Side-chain replacements in a minibinder against a sigma-70 family factor

The target was a Sigma-70 family RNA polymerase sigma factor from Comamonadaceae.

Target sequence: MARIDRIKKRLDNWALWKCRGDGGGLGFHTRNILAVDVWARGSYNGAMIPVFEQEAEETNQAVEWLKESRPQVFTTLQRIYLQDLGVNETARRYGVSKSTVCSHLEQADAAIDLWLQERTLEKERAQVKARAEAAALKRSFTT

Starting binder sequence: QNSFSEEELYQFFYLQYLLQQLRRRFRRRGYNYNYDDDDDDDPSRRRYRRLYRYLRYLRERFTKLLNQ

Predicted starting complex, target first:
């Protein structure tokens, strides 16, 4: 039952970003009820809780891939993070075992982590190649 | 991950204030803010723990970036 803490944090950021910027067009609840409660009580000129938008977009790409590859795992992720349910409440409401909910979250963590690692490696290879090509081109002009 | 605007830096200082207020609220209510709230059946406690965890994450990220 070990969650990956890095991914839990990314998913918290992603969920808040979804609530703030989604506009309701994706069929999810677009607002984190907890964030609204806090800002309504201690609001400061309508400012929203800050999010790391580029990180959230990367996480969203991994979650969209997960939606296609493992739809039941994605559905649990949506229930926990976007509907703001607990593990026990999700299990009771949707007739699944608590262990199934936990397994889905662990699978989501592992899959998202792997997707992000592969994307990072891909970006690093592309940057190395681009620098090598730019350096070679620059040398041909300065002979 | 980007350079932060003046508005984002203002939000970082506001974050410090919010974390202090949340910590006081947790102590008055007896909430264990370090407990994983995925198993918590009380929606109010779960919501406060999730928000506190997220604000701590923001503080860690902002502090890391400011120390670069």
């Amino acid at each position: 039952m070990a969650r990956i803490d890095r991914i839990k944090k990314r998913l918290d950021n992603w969920a808040l970003w979804k609530c703030r910027g989604d506009g309701g067009g994706l069929g999810f609840h677009t607002r984190n009820i907890l964030a609204v409660d806090v800002w309504a009580r201690g609001s400061y000129n309508g400012a929203m809780i800050p999010v790391f938008e580029q990180e959230a977009e990367e996480t969203n790409q991994a979650v969209e891939w997960l939606k296609e590859s493992r739809p039941q795992v994605f559905t649990t992720l949506q229930r926990i993070y976007l509907q703001d349910l607990g593990v026990n409440e999700t299990a009771r409401r949707y007739g699944v075992s608590k262990s199934t909910v936990c397994s889905h979250l662990e699978q989501a963590d592992a899959a998202i982590d792997l997707w992000l690692q592969e994307r990072t490696l891909e970006k690093e290879r592309a940057q190395v190649k681009a620098r090598a090509e730019a350096a070679a081109l620059k040398r041909s002009f300065t002979t | 991950q980007n350079s932060f605007s003046e508005e984002e830096l203002y939000q970082f200082f506001y974050l410090q204030y919010l974390l202090q207020q949340l910590r006081r609220r947790f102590r008055r209510r007896g909430y264990n803010y370090n407990y994983d709230d995925d198993d918590d059946d009380d929606p109010s406690r779960r919501r406060y723990r999730r928000l506190y965890r997220y604000l701590r994450y923001l503080r860690e990220r902002f502090t890391k970036l400011l120390n670069q």

All structures and effects on binding described here came from prediction, not from laboratory tests.

The first candidate carried R50->Q and L58->M in the binder's second helix. R50 had formed a salt bridge with target D84 and hydrogen bonds to the I80 and L85 backbone, while L58 rested on target P50 and F52. The pair left a weaker predicted binder, so the starting design remained the current lead. No reliable complex emerged. Glutamine lacks arginine's charge and reach, a plausible cause, although neither replacement was isolated.

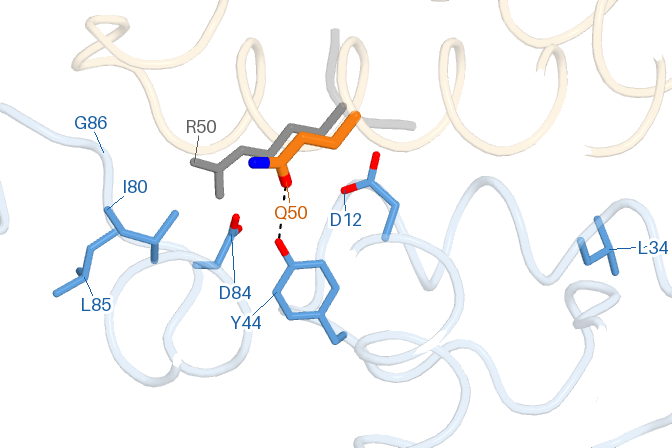
R50->Q near target I80, D84 and L85, with the old side chain gray, the new one orange and target residues blue. Only one of the repeated predictions is pictured each time, with dashes for its possible hydrogen bonds; the text counts only contacts that most of the models share.

The next candidate combined Q1->I, at the binder's unengaged N terminus, with L51->Y, at a leucine touching target L34. With these, predicted association deteriorated. The binder's placement became uncertain, perhaps because tyrosine was too bulky for the leucine's space.

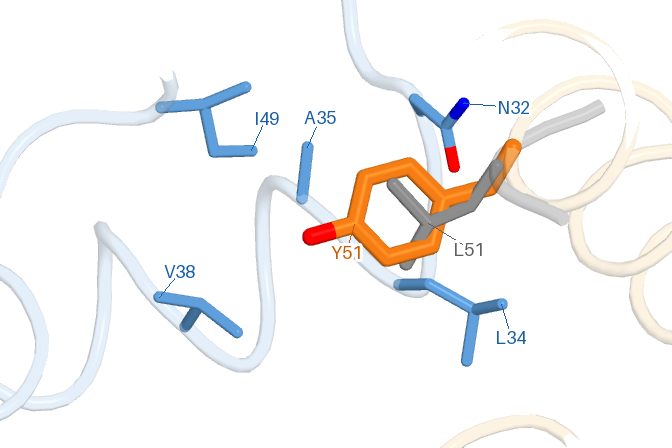
L51->Y near target L34, V38 and I49.

N32->D altered a binder loop residue without steady contacts, and R61->F an arginine that lay against target F52 and paired with E55. Predicted binding strength was lower than for the current lead. No dependable pose was found, leaving the cause unresolved, though phenylalanine could not have kept the salt bridge.

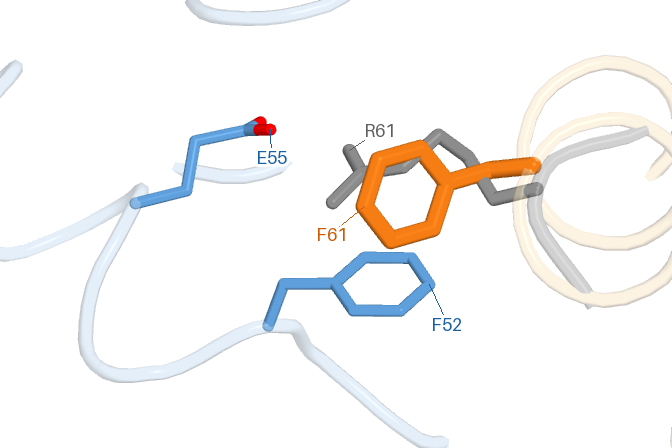
R61->F beside target F52 and E55.

R61->D changed the same arginine, alongside F4->H at a loop position with no lasting target contact. This left an equally good predicted binder, and the current lead was kept. D61 only grazed target K9, and H4 stayed unengaged. In a shifted pose, binder Y57 lost its hydrogen bond to target E55, while binder Y14 and L51 reached target M48 and I49, respectively. R61's contacts therefore seemed dispensable, or at least could be offset.

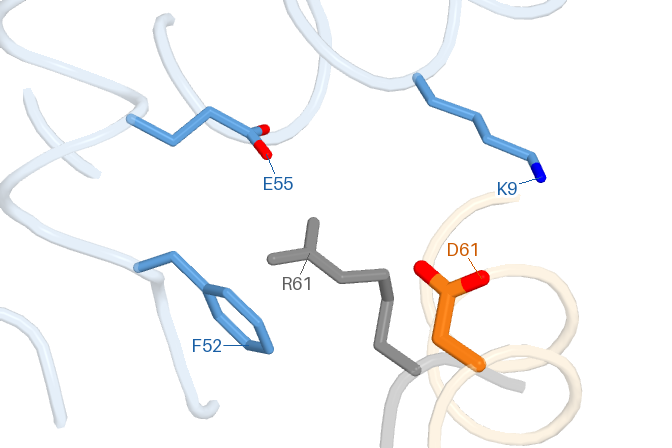
R61->D with target K9, F52 and E55.

R47->K and R50->P replaced two binder arginines that both formed salt bridges with target D84. With these replacements, the modelled association weakened. The complex could not be modelled with confidence. Lysine retains the charge, but proline removes it and tends to disrupt helices, making position 50 the likelier cause.

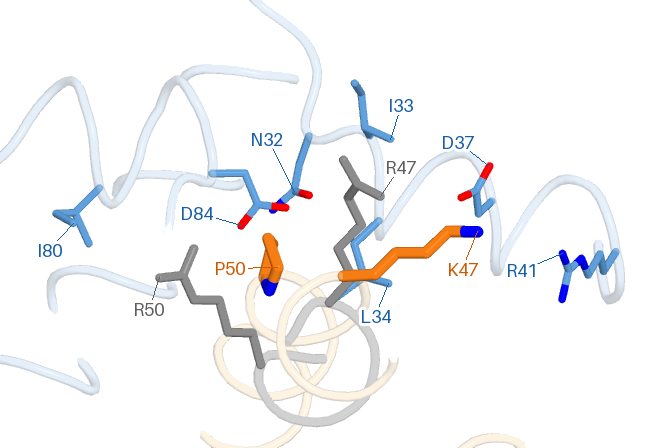
R47->K and R50->P near target I80 and D84.

F4->L and S44->P changed binder residues that had no steady target contact. Computed binding strength was level with that of the current lead, which stayed in place. The pose moved, but neither new residue engaged the target. Proline was probably tolerated because position 44 lay near the start of the second helix, where it costs little.

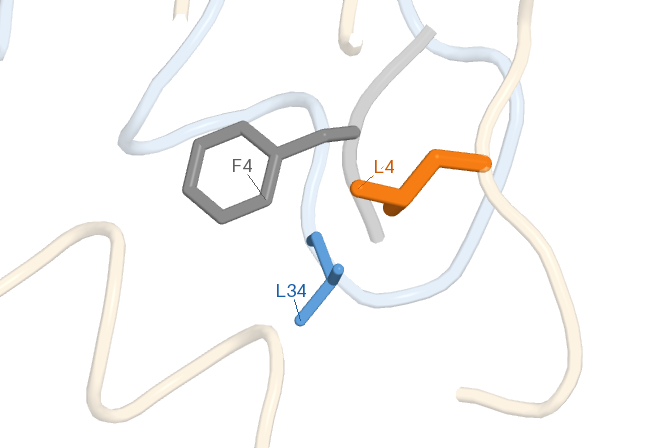
F4->L with target L34.

R53->I replaced a binder arginine that paired with target D12 but sat near the like-charged K8, and L55->V shortened a leucine that grazed target I49. The result was a comparable predicted binder and was not adopted. I53 brushed target K9, and V55 made no lasting contact. As the pose shifted, binder Y57 lost its bond to target E55, while binder L22, R47 and R50 settled against target Y44, D84 and W39. These gains and relief from repulsion may have balanced the losses.

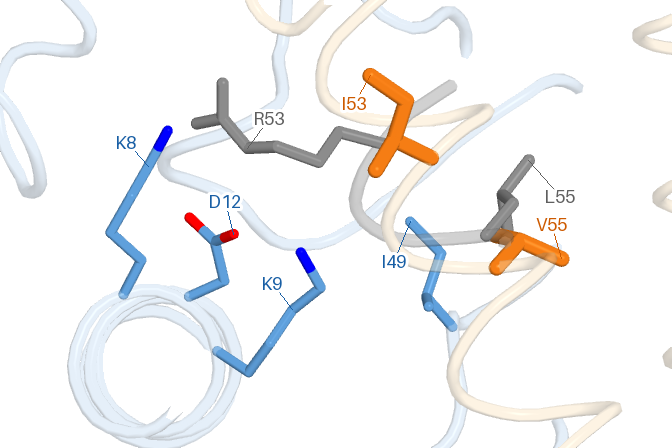
R53->I and L55->V near target K8, K9, D12 and I49.

L51->I altered the binder's contact with target L34, and E60->P replaced a glutamate paired with target K9. With both, predicted association declined. No trustworthy pose resulted. A proline well inside the second helix probably distorted it, besides removing the salt bridge.

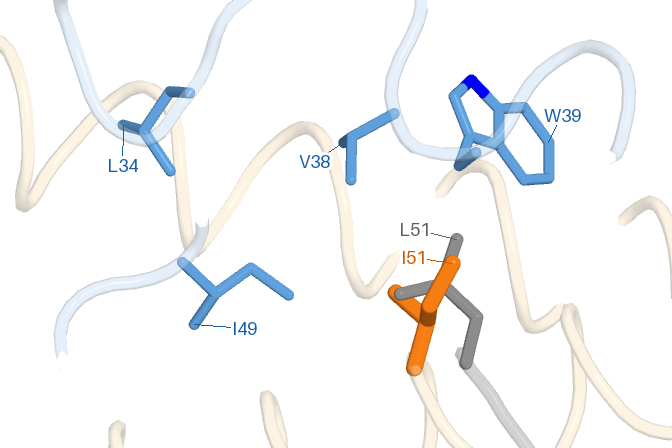
L51->I near target L34, W39 and I49.

R46->K was paired with R50->Q. Binder R46 had hydrogen-bonded to the target D84 backbone, lain along L85 and G86, and formed a salt bridge with E89; R50 engaged the adjoining I80, D84 and L85. Predicted binding strength fell below that of the current lead. The binder had no well-defined placement, suggesting that this patch needed the multiple hydrogen-bond donors of at least one of these arginines.

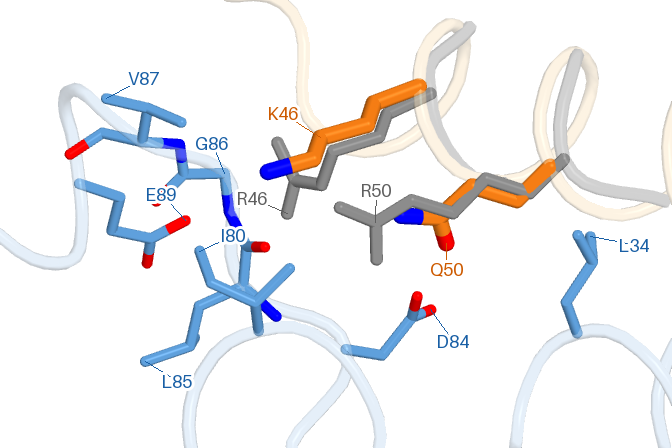
R46->K and R50->Q near target D84, L85, G86 and E89.

L15->I changed an unengaged residue in the binder's first helix. D38->E lengthened a loop residue that paired with target R3 and made a backbone-to-backbone hydrogen bond with V87. The two left a stronger predicted binder, which became the current lead. E38 kept both interactions and added a salt bridge to target K8, while I15 remained unengaged. In the adjusted pose, binder R46 also gained a salt bridge with target D84. Glutamate's extra carbon plausibly let it span two basic residues, though it was not tested alone.

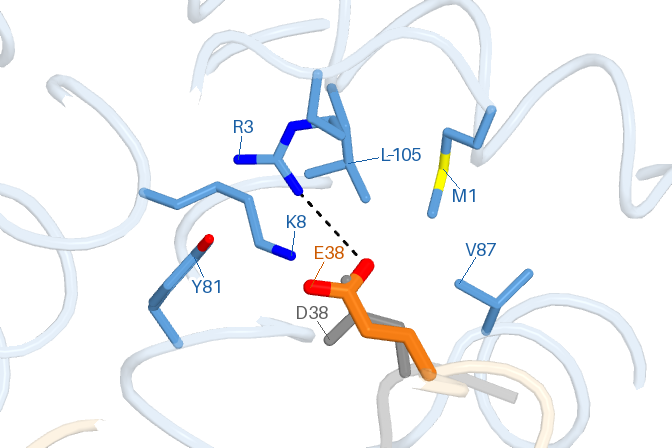
D38->E with target R3, K8 and V87.

L18->H and L51->I followed, at binder leucines that now rested on target I33 and grazed target I49, respectively. With them, the modelled association deteriorated. H18 made no steady contact, and I51 moved against target W39 and A40. The pose shifted, breaking the salt bridges from binder D39 and R46 to target K98 and D84. The more polar histidine may have been a poor substitute at a hydrophobic contact.

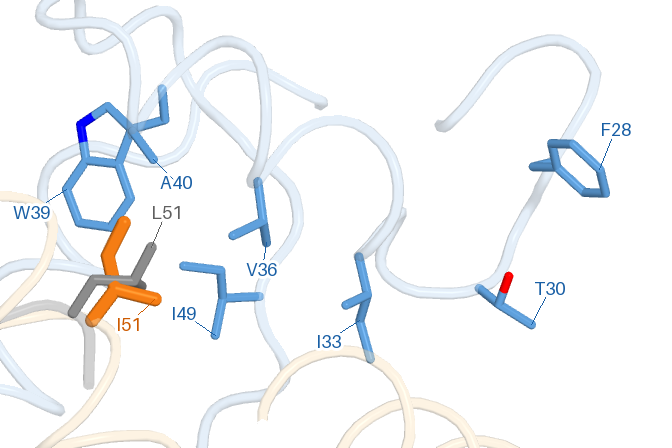
L51->I near target W39, A40 and I49.

Y54->N and Y57->R replaced two tyrosines in the binder's second helix. Y54 had lain against target D12, N13, L16 and I49, hydrogen-bonding to N13 and the P50 backbone. Y57 had touched target K9 and F52 and hydrogen-bonded to E55. Predicted binding strength was far higher than for the current lead, and this candidate took its place. N54 kept the N13 bond and L16 contact. R57 still touched K9 and F52, bonded to the K9 backbone and formed a salt bridge with E55.

The pose shifted, bringing binder I15 and L18 onto target P50 and binder R53 away from target K8. Binder D39 lost its hydrogen bond to target N88, binder R46 lost its D84 salt bridge, and binder D41 approached the like-charged target E89. A smaller residue at 54 and a charge complementary to E55 may together have seated the helix better.

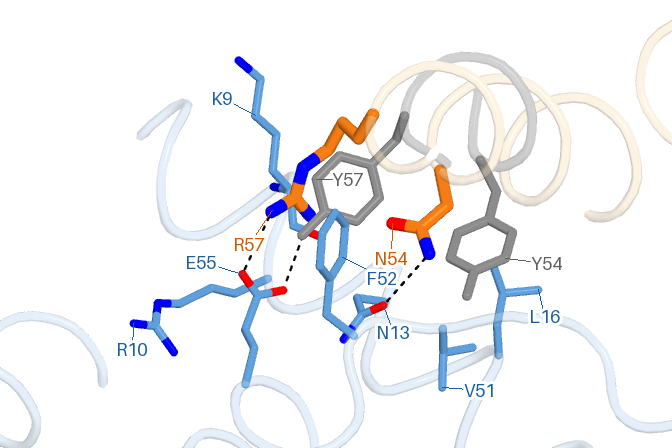
Y54->N and Y57->R among target K9, N13, L16, F52 and E55.

L22->E changed an unengaged binder residue, and R46->V the arginine that lay along target D84, L85 and G86 and bonded to the D84 and L85 backbone. This left a much weaker predicted binder. No reliable pose remained. Valine's short, nonpolar side chain cannot donate those hydrogen bonds, which probably mattered, although the added acid may have contributed.

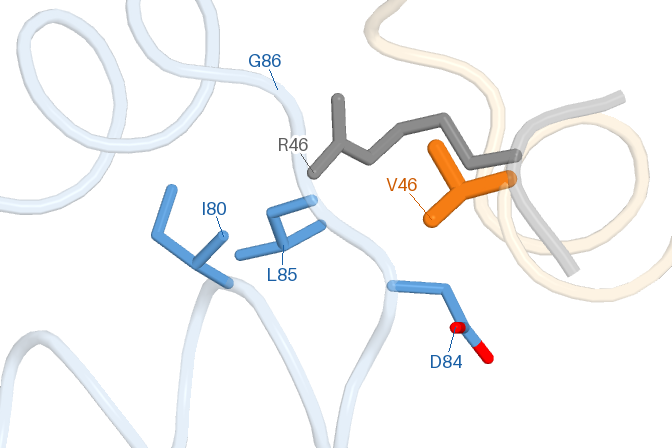
R46->V beside target D84, L85 and G86.

L18->H was combined with Q21->R. Binder L18 now rested on target P50, whereas Q21 had no lasting contact. With this pair, predicted association deteriorated sharply. The complex was too uncertain to assign contacts, but the result again suggested that histidine suited position 18 poorly.

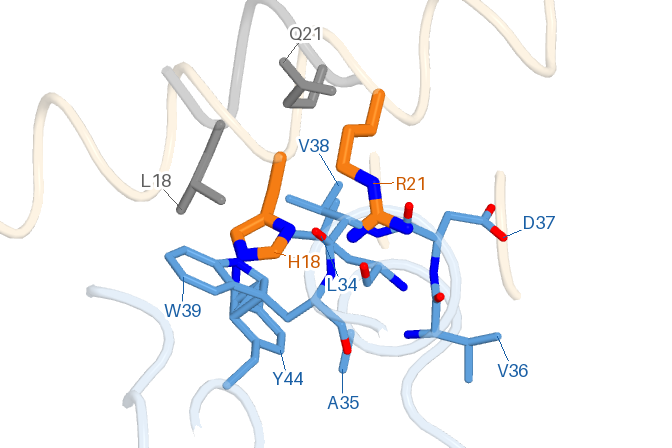
L18->H and Q21->R near target L34, W39 and Y44.

L51->I and L58->M altered binder leucines touching target L16 and the P50, V51 and F52 stretch, respectively. Computed binding strength matched that of the current lead, which was retained. I51 touched both L16 and I49, and M58 preserved the leucine's contacts, while a shift drew binder Y14 and I15 off target P50. Both sites apparently accepted similar hydrophobic residues, hinting that earlier losses with these replacements owed more to their partners.

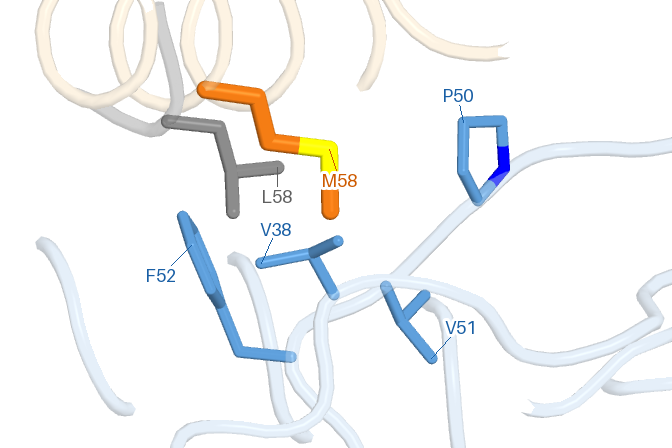
L58->M against target P50, V51 and F52.

L18->H, at the binder's contact with target P50, was next paired with the replacement of an unengaged glutamine, Q20->R. They left a weaker predicted binder. H18 lay against target W39 instead of P50, and R20 found no partner. Histidine at 18 had thus accompanied a decline with three different partners, implying a preference for leucine's hydrophobic surface.

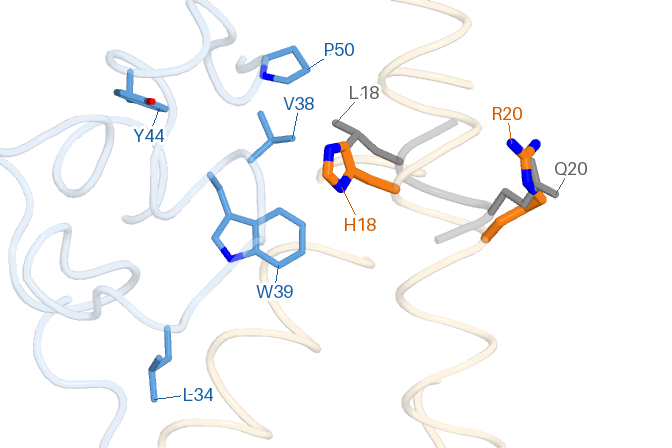
L18->H and Q20->R near target W39 and P50.

N54->S shortened the binder residue that hydrogen-bonded to target N13 and touched L16, and L55->I changed a leucine now resting on target P50. With these, the modelled association deteriorated greatly. S54 only skimmed target D12, N13 and L16, and I55 lost steady contact. Binder R50 left target L16, although binder L51 reached I49. Serine was probably too short to hold N13, and the lost P50 contact may have added to the cost.

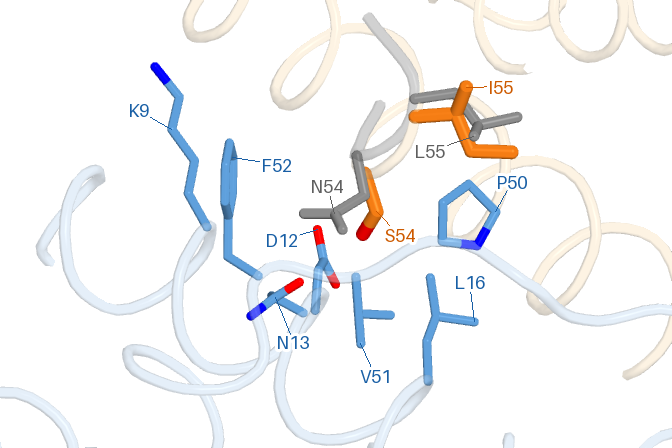
N54->S and L55->I near target D12, N13, L16 and P50.

Y14->F removed the hydroxyl from a binder residue touching target P50, and L58->M again changed the contact with P50, V51 and F52. Predicted binding strength was level with that of the current lead, so neither was carried forward. F14 kept P50 and added target A47, while M58 retained its partners. The hydroxyl appeared unnecessary at this nonpolar contact.

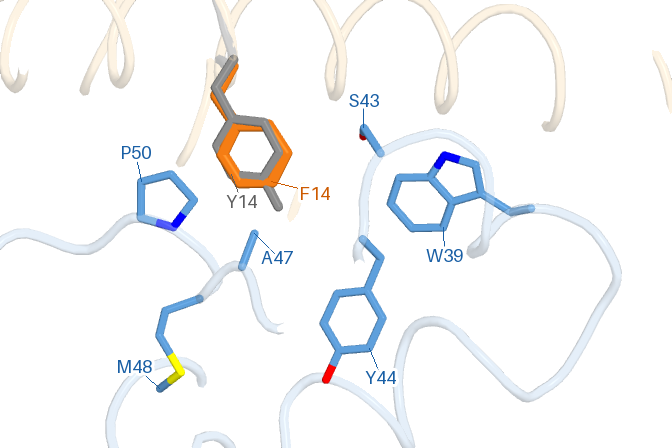
Y14->F near target A47 and P50.

D41->E lengthened a binder loop residue that paired with target R92 and bonded to the E89 backbone, close to that residue's negative charge. R50->Q replaced the arginine that now bridged target D12 and D84, touched L16 and bonded to the I80 and Y81 backbone. The pair left a far weaker predicted binder. No dependable complex formed. Every candidate lacking R50 had fared poorly, pointing to it as an anchor, though it was never replaced alone.

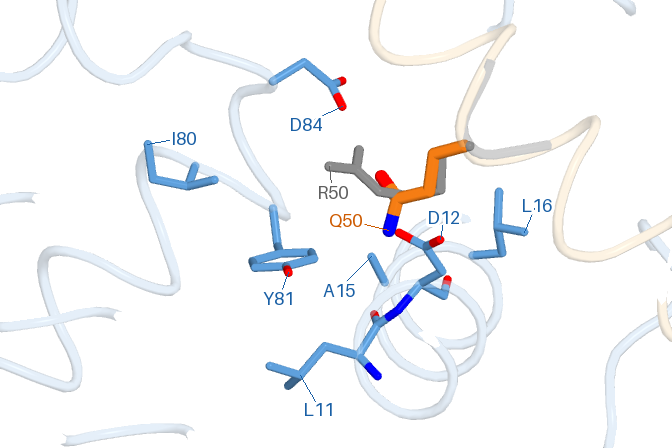
R50->Q among target D12, L16, I80, Y81 and D84.

The best design overall carried L15->I, D38->E, Y54->N and Y57->R. It had a confidently modelled interface and was predicted to bind far better than the starting design.

Final binder sequence: QNSFSEEELYQFFYIQYLLQQLRRRFRRRGYNYNYDDEDDDDPSRRRYRRLYRNLRRLRERFTKLLNQ

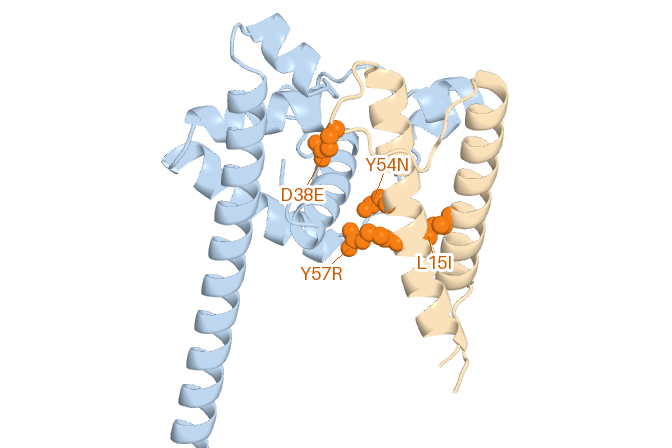
The final complex, with the target pale blue, the binder pale orange and side chains differing from the start shown as orange spheres.

The predictions favored arginines at binder positions 46 and 50, supplying hydrogen bonds to the target backbone between I80 and L85, with R50 also bridging target D12 and D84. Further along that helix, they favored asparagine at 54 facing target N13 together with arginine at 57 facing E55. The binder's acidic loop complemented the target's basic residues, with glutamate at 38 reaching R3 and K8, and aspartates at 36, 39 and 41 meeting K8, K98 and R92. The target's P50 to F52 stretch suited hydrophobic side chains at binder positions 14, 15, 18, 55 and 58. Conservative replacements were tolerated at 14, 51 and 58, and larger ones at 53 and 61 in the starting design.

Although replacements were always tested in pairs, the predictions argued against giving up R46 or R50, placing histidine at 18, tyrosine at 51 or serine at 54, and putting proline deep within the second helix.